The target is a bacterial CBS domain-containing protein. Its site combines a largely hydrophobic helical surface, bordered by basic side chains, with an exposed strand.

Target sequence: MNAKVSDVMAKRVITAEPHHTVDHVRGLMQRNKISAVPVVGPSGEAVGIVTSTDLVAEHPGGAHISQLMTEGVRAVPAYNDASVAARIMRKQKLHHVVVTHEKKVVGIVSAFDLLKLVEDHRFVMKSGPTPSKKAKGSRKGSAP

Starting minibinder, 64 residues: QRRRPIYVTREFLELLRDIRDVLLFEYRERRLRSGPGPSEEDLEFKSALLSFLSFFDEVFNNNY

Predicted starting complex, target first:
């Protein structure tokens, strides 16, 4: 498997800063039709993530998102295999994973983004040194 | 145009299973959090999930 996280991530990541308000981030989500926004610090590093659920249930519109964001964001480097992101999302039951390059946020991966791995691709059978089962399946059924 | 072929390897099949599980988890969460009925976005997700599951079954039926 050689697809990278950068191949599946949303290339236009919309981010927020800790001092942004609930109203500001809610507007970002609505205008961009997204449900999760990474929160970045002064150097572009991930310091949190906020979801639309976080914004509906908990705070008035003038509150700073730093007061409600989830800290300890799970991030993966853009150069990792896409399988790393998918496995993290599965094992930790995450809806999103933040993507980094040189410690800065450069993207985000959602369940929908993982579907890019299967869209518009030709599939070919390949196994290591062992022969593939391309058009040979009928032979094993015809042995005496 | 610059489509890369995806080889059906054991690693690829494992990735598809991980993707399936993530999508099913996401779908269950959306159902549990729906009010009286699903949103338009939830319906779009369900449609994409069903398409993926059809593709998933095709790959696994033809290879395992």
């Amino acid at each position: 498997m050689n697809a990278k996280v950068s191949d599946v991530m949303a290339k236009r990541v919309i981010t927020a800063e800790p001092h942004h308000t609930v109203d500001h981030v809610r507007g970002l989500m609505q205008r961009n039709k997204i449900s999760a926004v990474p929160v970045v610090g002064p150097s572009g590093e991930a310091v949190g993530i906020v979801t639309s659920t976080d914004l509906v249930a908990e705070h008035p519109g003038g509150a700073h998102i730093s007061q409600l964001m989830t800290e300890g964001v799970r991030a993966v480097p853009a150069y990792n295999d896409a399988s790393v992101a998918a496995r993290i999302m599965r094992k930790q039951k995450l809806h999103h994973v933040v993507v980094t390059h040189e410690k800065k946020v450069v993207g985000i991966v959602s369940a929908f983004d993982l579907l890019k791995l299967v869209e518009d691709h030709r599939f070919v059978m390949k196994s290591g040194p062992t022969p593939s089962k391309k058009a040979k399946g009928s032979r094993k059924g015809s042995a005496p | 145009q610059r489509r890369r072929p995806i080889y059906v390897t054991r690693e690829f099949l494992e990735l598809l299973r991980d993707i399936r599980d993530v999508l099913l988890f996401e779908y269950r969460e959306r159902r549990l959090r729906s009010g009286p009925g699903p949103s338009e976005e939830d319906l779009e997700f369900k449609s994409a999930l069903l398409s993926f599951l059809s593709f998933f079954d095709e790959v696994f039926n033809n290879n395992y």

All structures and binding effects here were computed, and none was measured.

The binder began with a short strand paired to target Arg122 and Val124. Its first helix crossed target Arg90, His95 and Ala111, and its second covered target Phe112, Leu115 and Val118. Each candidate made swaps in the baseline, the best binder up to that point.

## Candidate 1: Tyr7Asn, Ala48Trp

Tyr7Asn with Ala48Trp gave a predicted loss. Binder Tyr7, in the strand, had rested on target Val124, and Ala48, in the second helix, on target Phe112. The candidate could not be placed reliably. Tryptophan may have crowded the interface, though its effect was not isolated.

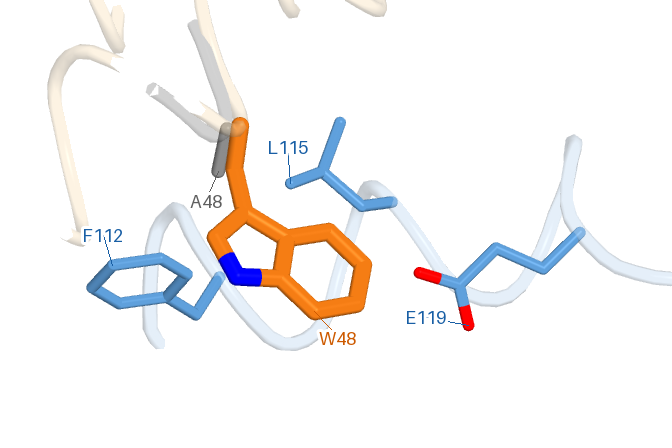
Ala48Trp overlaid on the earlier pose, with the old side chain gray, the new one orange, and target Phe112, Leu115 and Glu119 blue. Here and below, any dashes link polar atoms that lie close in one sampled model; the text counts only contacts that most of the models share.

## Candidate 2: Leu15Ile, Phe25His

The first-helix swaps Leu15Ile and Phe25His were predicted to weaken binding. Leucine had contacted target Ser83 and Leu117, and phenylalanine target Lys93 and His95. No dependable pose emerged, so altered branching and a more polar ring remained only possible causes.

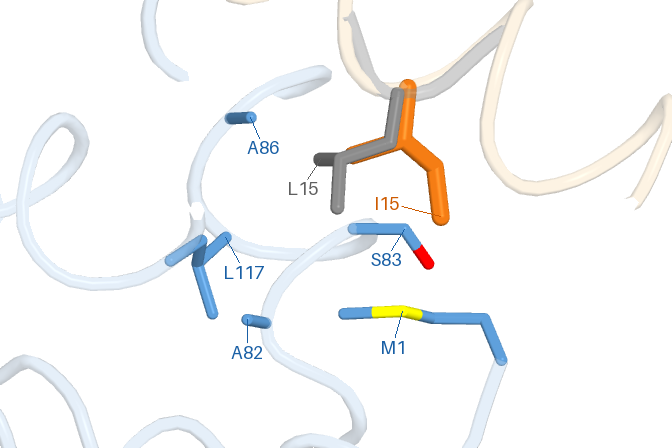
Leu15Ile overlaid on the earlier pose, near target Ser83, Ala86 and Leu117.

## Candidate 3: Arg3Lys, Phe25Lys, Phe45Met

Together, Arg3Lys, Phe25Lys and Phe45Met were predicted to be deleterious. Binder Arg3 had only grazed target Arg122, whereas Phe25 had met target Lys93 and His95, and Phe45 target Ala111 and Phe112. Losing both rings plausibly cost packing, but the new arrangement was uncertain.

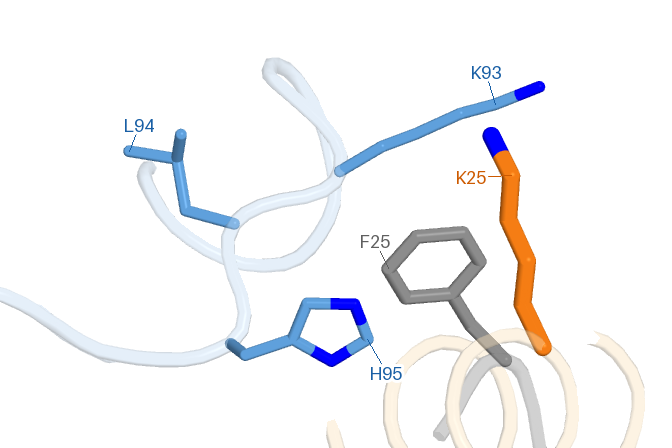
Phe25Lys overlaid on the earlier pose, beside target Lys93, Leu94 and His95.

## Candidate 4: Arg4Ile, Tyr7Glu

The strand swaps Arg4Ile and Tyr7Glu brought a large predicted gain and entered the baseline. As the pose shifted, binder position 4 traded a faint contact with target His121 for one with target Val124. Glu7 lost the tyrosine's contact and found no stable partner. These contacts did not explain the gain, though making an arginine-rich segment less positive may have suited the basic site.

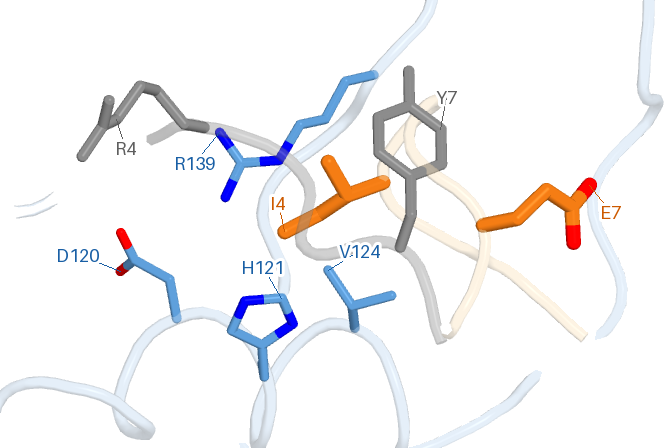
Arg4Ile and Tyr7Glu, with the old binder overlaid on the new pose, near target Asp120, His121 and Val124.

## Candidate 5: Asp18Ile, Phe25Tyr

Asp18Ile with Phe25Tyr was predicted to be neutral and was not kept. Binder Ile18 still lay against target Ala86, Arg87 and Arg90 but lacked aspartate's salt bridges to the arginines. Binder Tyr25 added a hydrogen bond to the backbone of target Lys93, perhaps offsetting that loss.

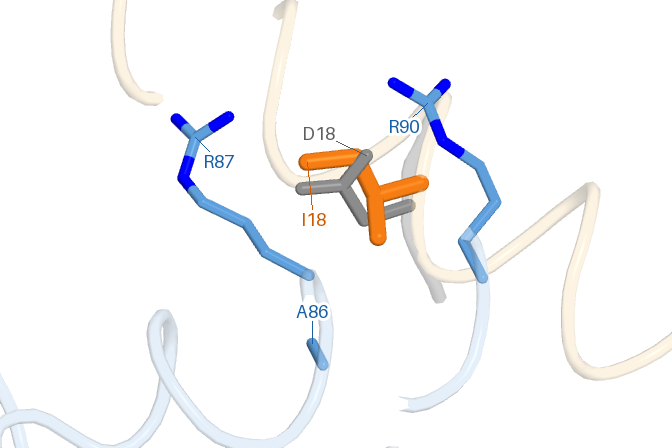
Asp18Ile beside target Ala86, Arg87 and Arg90.

## Candidate 6: Leu23Ile, Phe45Met, Ser51Ala

A large predicted loss followed Leu23Ile, Phe45Met and Ser51Ala. Binder Leu23 had contacted target Ala111 and Leu115, Phe45 had met target Phe112, and Ser51 had hydrogen-bonded to target Arg122. Alanine cannot make that side-chain bond, but without a trustworthy pose the cause stayed open.

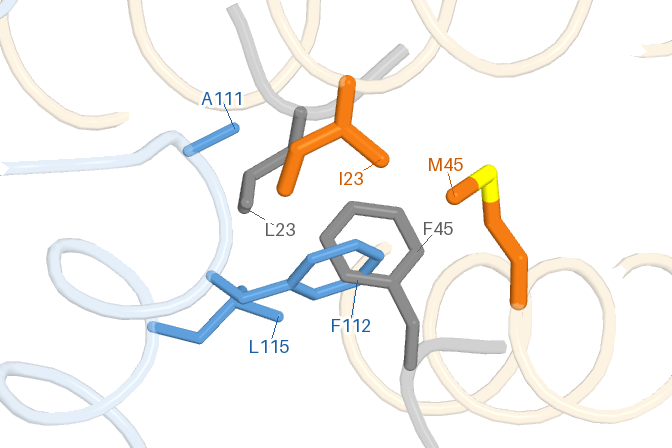
Leu23Ile and Phe45Met with target Ala111, Phe112 and Leu115.

## Candidate 7: Glu14Arg, Leu15Val, Ser34Asn

With Glu14Arg, Leu15Val and Ser34Asn, the design was far less likely to bind, by the model. Binder Glu14 had formed a salt bridge with target Arg87, Leu15 had reached target Met1, Ser83 and Leu117, and loop residue Ser34 had no lasting partner. Charge repulsion and a shorter hydrophobic side chain were plausible causes, although no reliable pose was found.

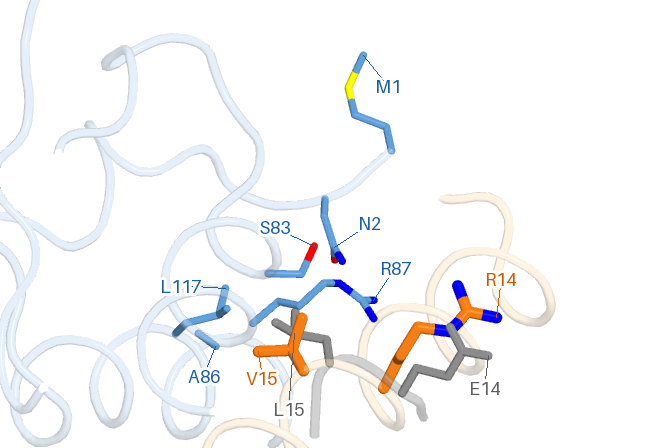
Leu15Val and Glu14Arg near target Met1, Ser83, Arg87 and Leu117.

## Candidate 8: Leu23Pro, Val59Pro

Leu23Pro and Val59Pro were predicted to weaken binding greatly. The leucine had sat against target Ala111 and Leu115, the valine against target Met125. The model could not settle on a pose. Proline lacks a backbone hydrogen-bond donor and may have disrupted both helices.

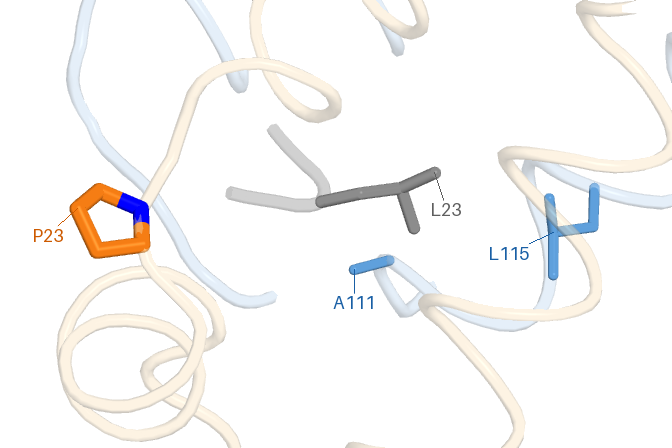
Leu23Pro overlaid on the earlier pose, beside target Ala111 and Leu115.

## Candidate 9: Arg3Phe, Ala48Trp

Arg3Phe with Ala48Trp was predicted to be strongly deleterious. The original residues had contacted target Val124 and Phe112, respectively, and the new placement was unreliable. A second loss with binder Trp48 suggested limited room there, without proving it.

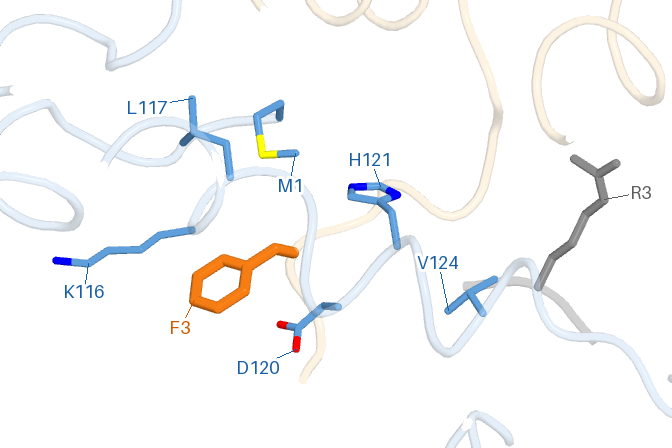
Arg3Phe overlaid on the earlier pose, near target Asp120, His121 and Val124.

## Candidate 10: Asp21Glu, Asn63Val

Asp21Glu and Asn63Val gave a predicted gain and were carried forward. Binder Glu21 leaned on target Arg90 as aspartate had, while Val63, ending the second helix, lost a marginal contact with target Met125. The pose shifted, but the contacts offered no clear explanation.

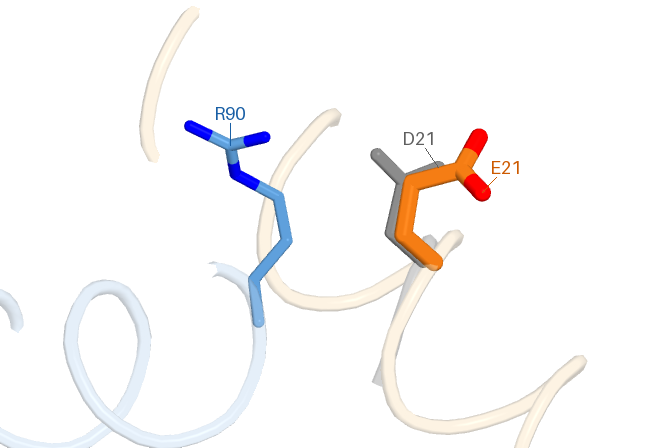
Asp21Glu beside target Arg90.

## Candidate 11: Ile6Ser, Glu26Ser

Ile6Ser and Glu26Ser made binding less likely, by the model. Binder Ser6 lost isoleucine's light touch on target Phe123. Binder Ser26 kept a hydrogen bond to target His95 but no longer reached target Ala111, suggesting that the smaller side chains covered too little surface.

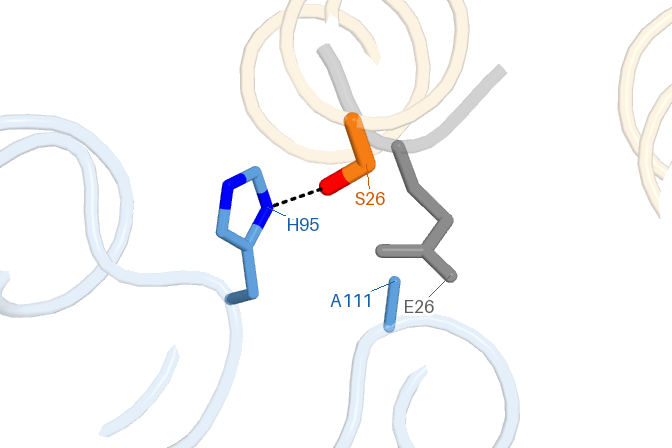
Glu26Ser with target His95 and Ala111.

## Candidate 12: Arg3Leu, Leu23Gly, Glu29Asp

Arg3Leu, Leu23Gly and Glu29Asp were predicted to strengthen binding, and all joined the baseline. Where arginine had no consistent contact, binder Leu3 lay against target Asp120 and Arg122, and neighboring Ile4 gained backbone hydrogen bonds to both. Binder Asp29 hydrogen-bonded to target His95, whereas glutamate had bonded to target Thr53.

Binder Gly23 gave up most of leucine's contact with target Ala111 and Leu115, and the first helix lost some packing elsewhere. Longer strand pairing may have outweighed this, but no swap could be credited alone.

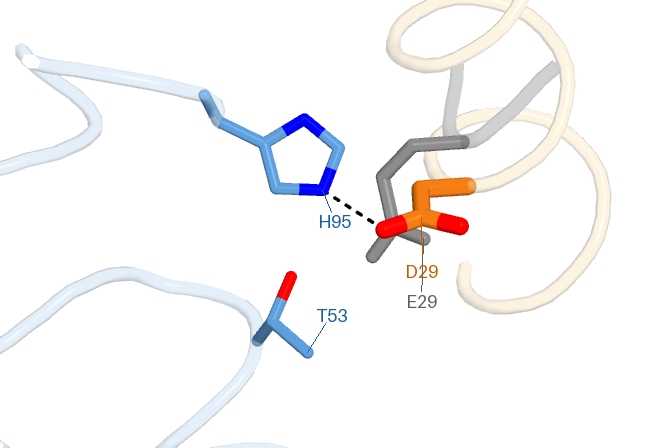
Glu29Asp with target Thr53 and His95.

## Candidate 13: Glu26Asp, Arg33Ile

Glu26Asp with Arg33Ile produced a large predicted loss. Binder Asp26 retained the contacts with target His95 and Ala111, while Ile33 only brushed target Thr53, where arginine had rested. Farther away, binder Leu3 and Ile4 lost their hold on target Asp120, so the cost may have come through a shifted pose.

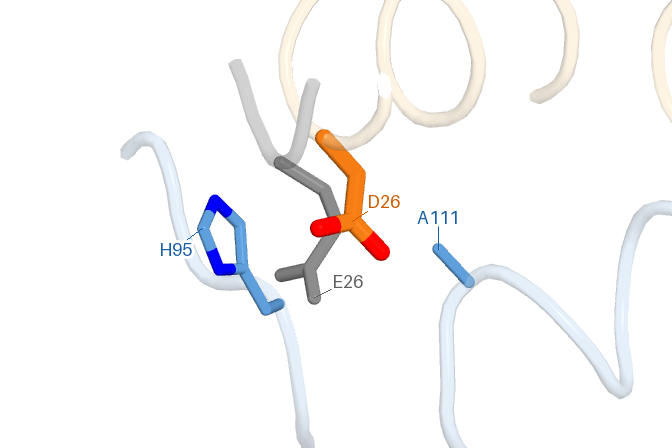
Glu26Asp with target His95 and Ala111.

## Candidate 14: Leu16Trp, Leu50Tyr

Leu16Trp and Leu50Tyr were predicted to be deleterious. Binder Trp16 met target Val118 more fully than leucine had, and position 50 still lacked a steady contact. The pose moved and the hold of binder Leu3 and Ile4 on target Asp120 again disappeared, possibly outweighing the added packing.

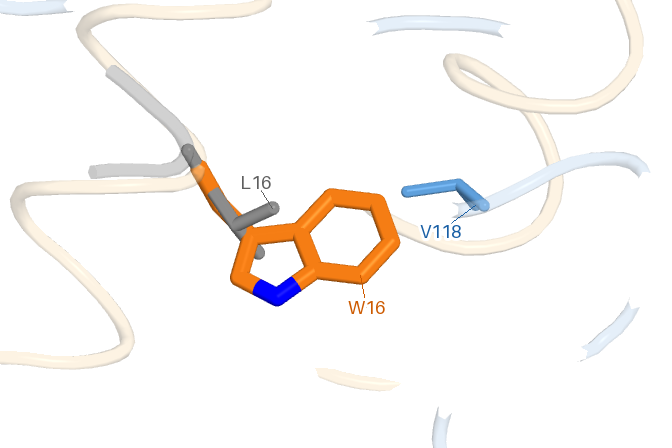
Leu16Trp beside target Val118.

## Candidate 15: Glu7Arg, Gly23Tyr

Glu7Arg and Gly23Tyr were predicted to weaken binding sharply. Binder Tyr23 contacted target Leu115 and hydrogen-bonded to the backbone of target Ala111. However, binder Arg7 lost glutamate's contact with target Lys126, and Leu3 came off target Asp120 and Arg122. Either like-charge repulsion or added bulk could have displaced the strand.

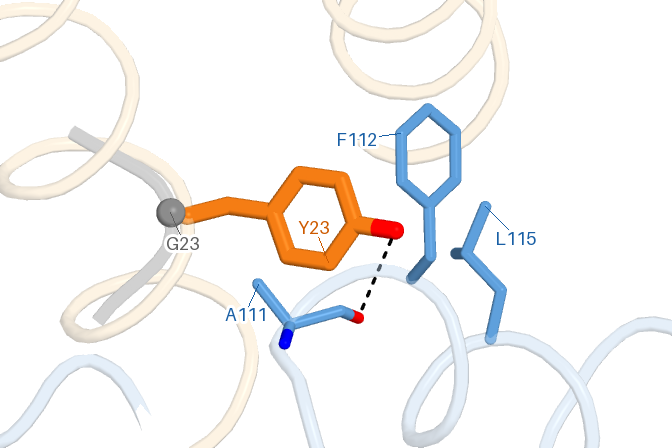
Gly23Tyr with target Ala111, Phe112 and Leu115.

## Candidate 16: Pro5Glu, Glu7Tyr, Val8Pro

Pro5Glu, Glu7Tyr and Val8Pro led to a predicted loss. Binder Glu5 gained a salt bridge with target Lys126, which Tyr7 also touched. Binder Pro8 stayed against target Met125 but lost valine's contact with target Phe123 and its backbone hydrogen bond to target Val124. Disrupted pairing probably cost more than the salt bridge returned.

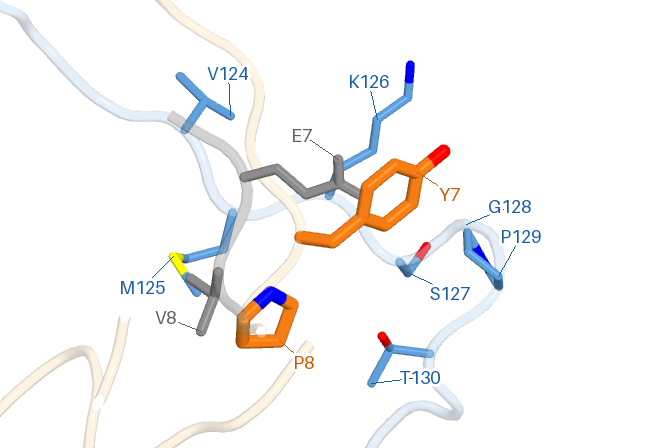
Val8Pro and Glu7Tyr near target Val124, Met125 and Lys126.

## The resulting design

Candidate 12 was the best overall, with a large predicted gain over the start and a confidently modelled interface. It carried Arg3Leu, Arg4Ile, Tyr7Glu, Asp21Glu, Leu23Gly, Glu29Asp and Asn63Val.

Final sequence: QRLIPIEVTREFLELLRDIREVGLFEYRDRRLRSGPGPSEEDLEFKSALLSFLSFFDEVFNNVY

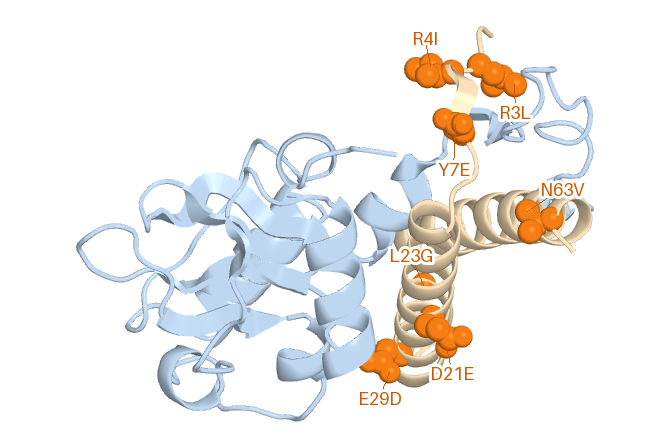
The final complex, with the target pale blue, the binder pale orange and side chains that differ from the start as orange spheres.

## What the target wants

Every candidate combined swaps, so these preferences are inferences. The predictions favored backbone pairing of binder Ile4, Ile6 and Val8 with target Asp120, Arg122 and Val124, supported by leucine at binder position 3 and glutamate at 7.

Along the first helix, they favored acids at 14, 18 and 21 facing target Arg87 and Arg90, although binder Asp18 was replaceable alongside Phe25Tyr. Binder Leu15, Ile19 and Val22 supplied hydrophobic contact, while Glu26, Asp29 and a phenylalanine or tyrosine at 25 surrounded target His95. On the second helix, Phe45, Phe52, Phe55 and a small Ala48 covered target Phe112, Leu115, Val118 and Phe123.

The predictions argued against binder arginine at 7 or 14, tryptophan at 16 or 48, shorter side chains at 26, and proline at 8 or at the helical positions tested. Position 23 accommodated leucine or glycine, whereas isoleucine, proline and tyrosine accompanied large predicted losses. Extra local contacts were not favored when they came with reduced strand pairing.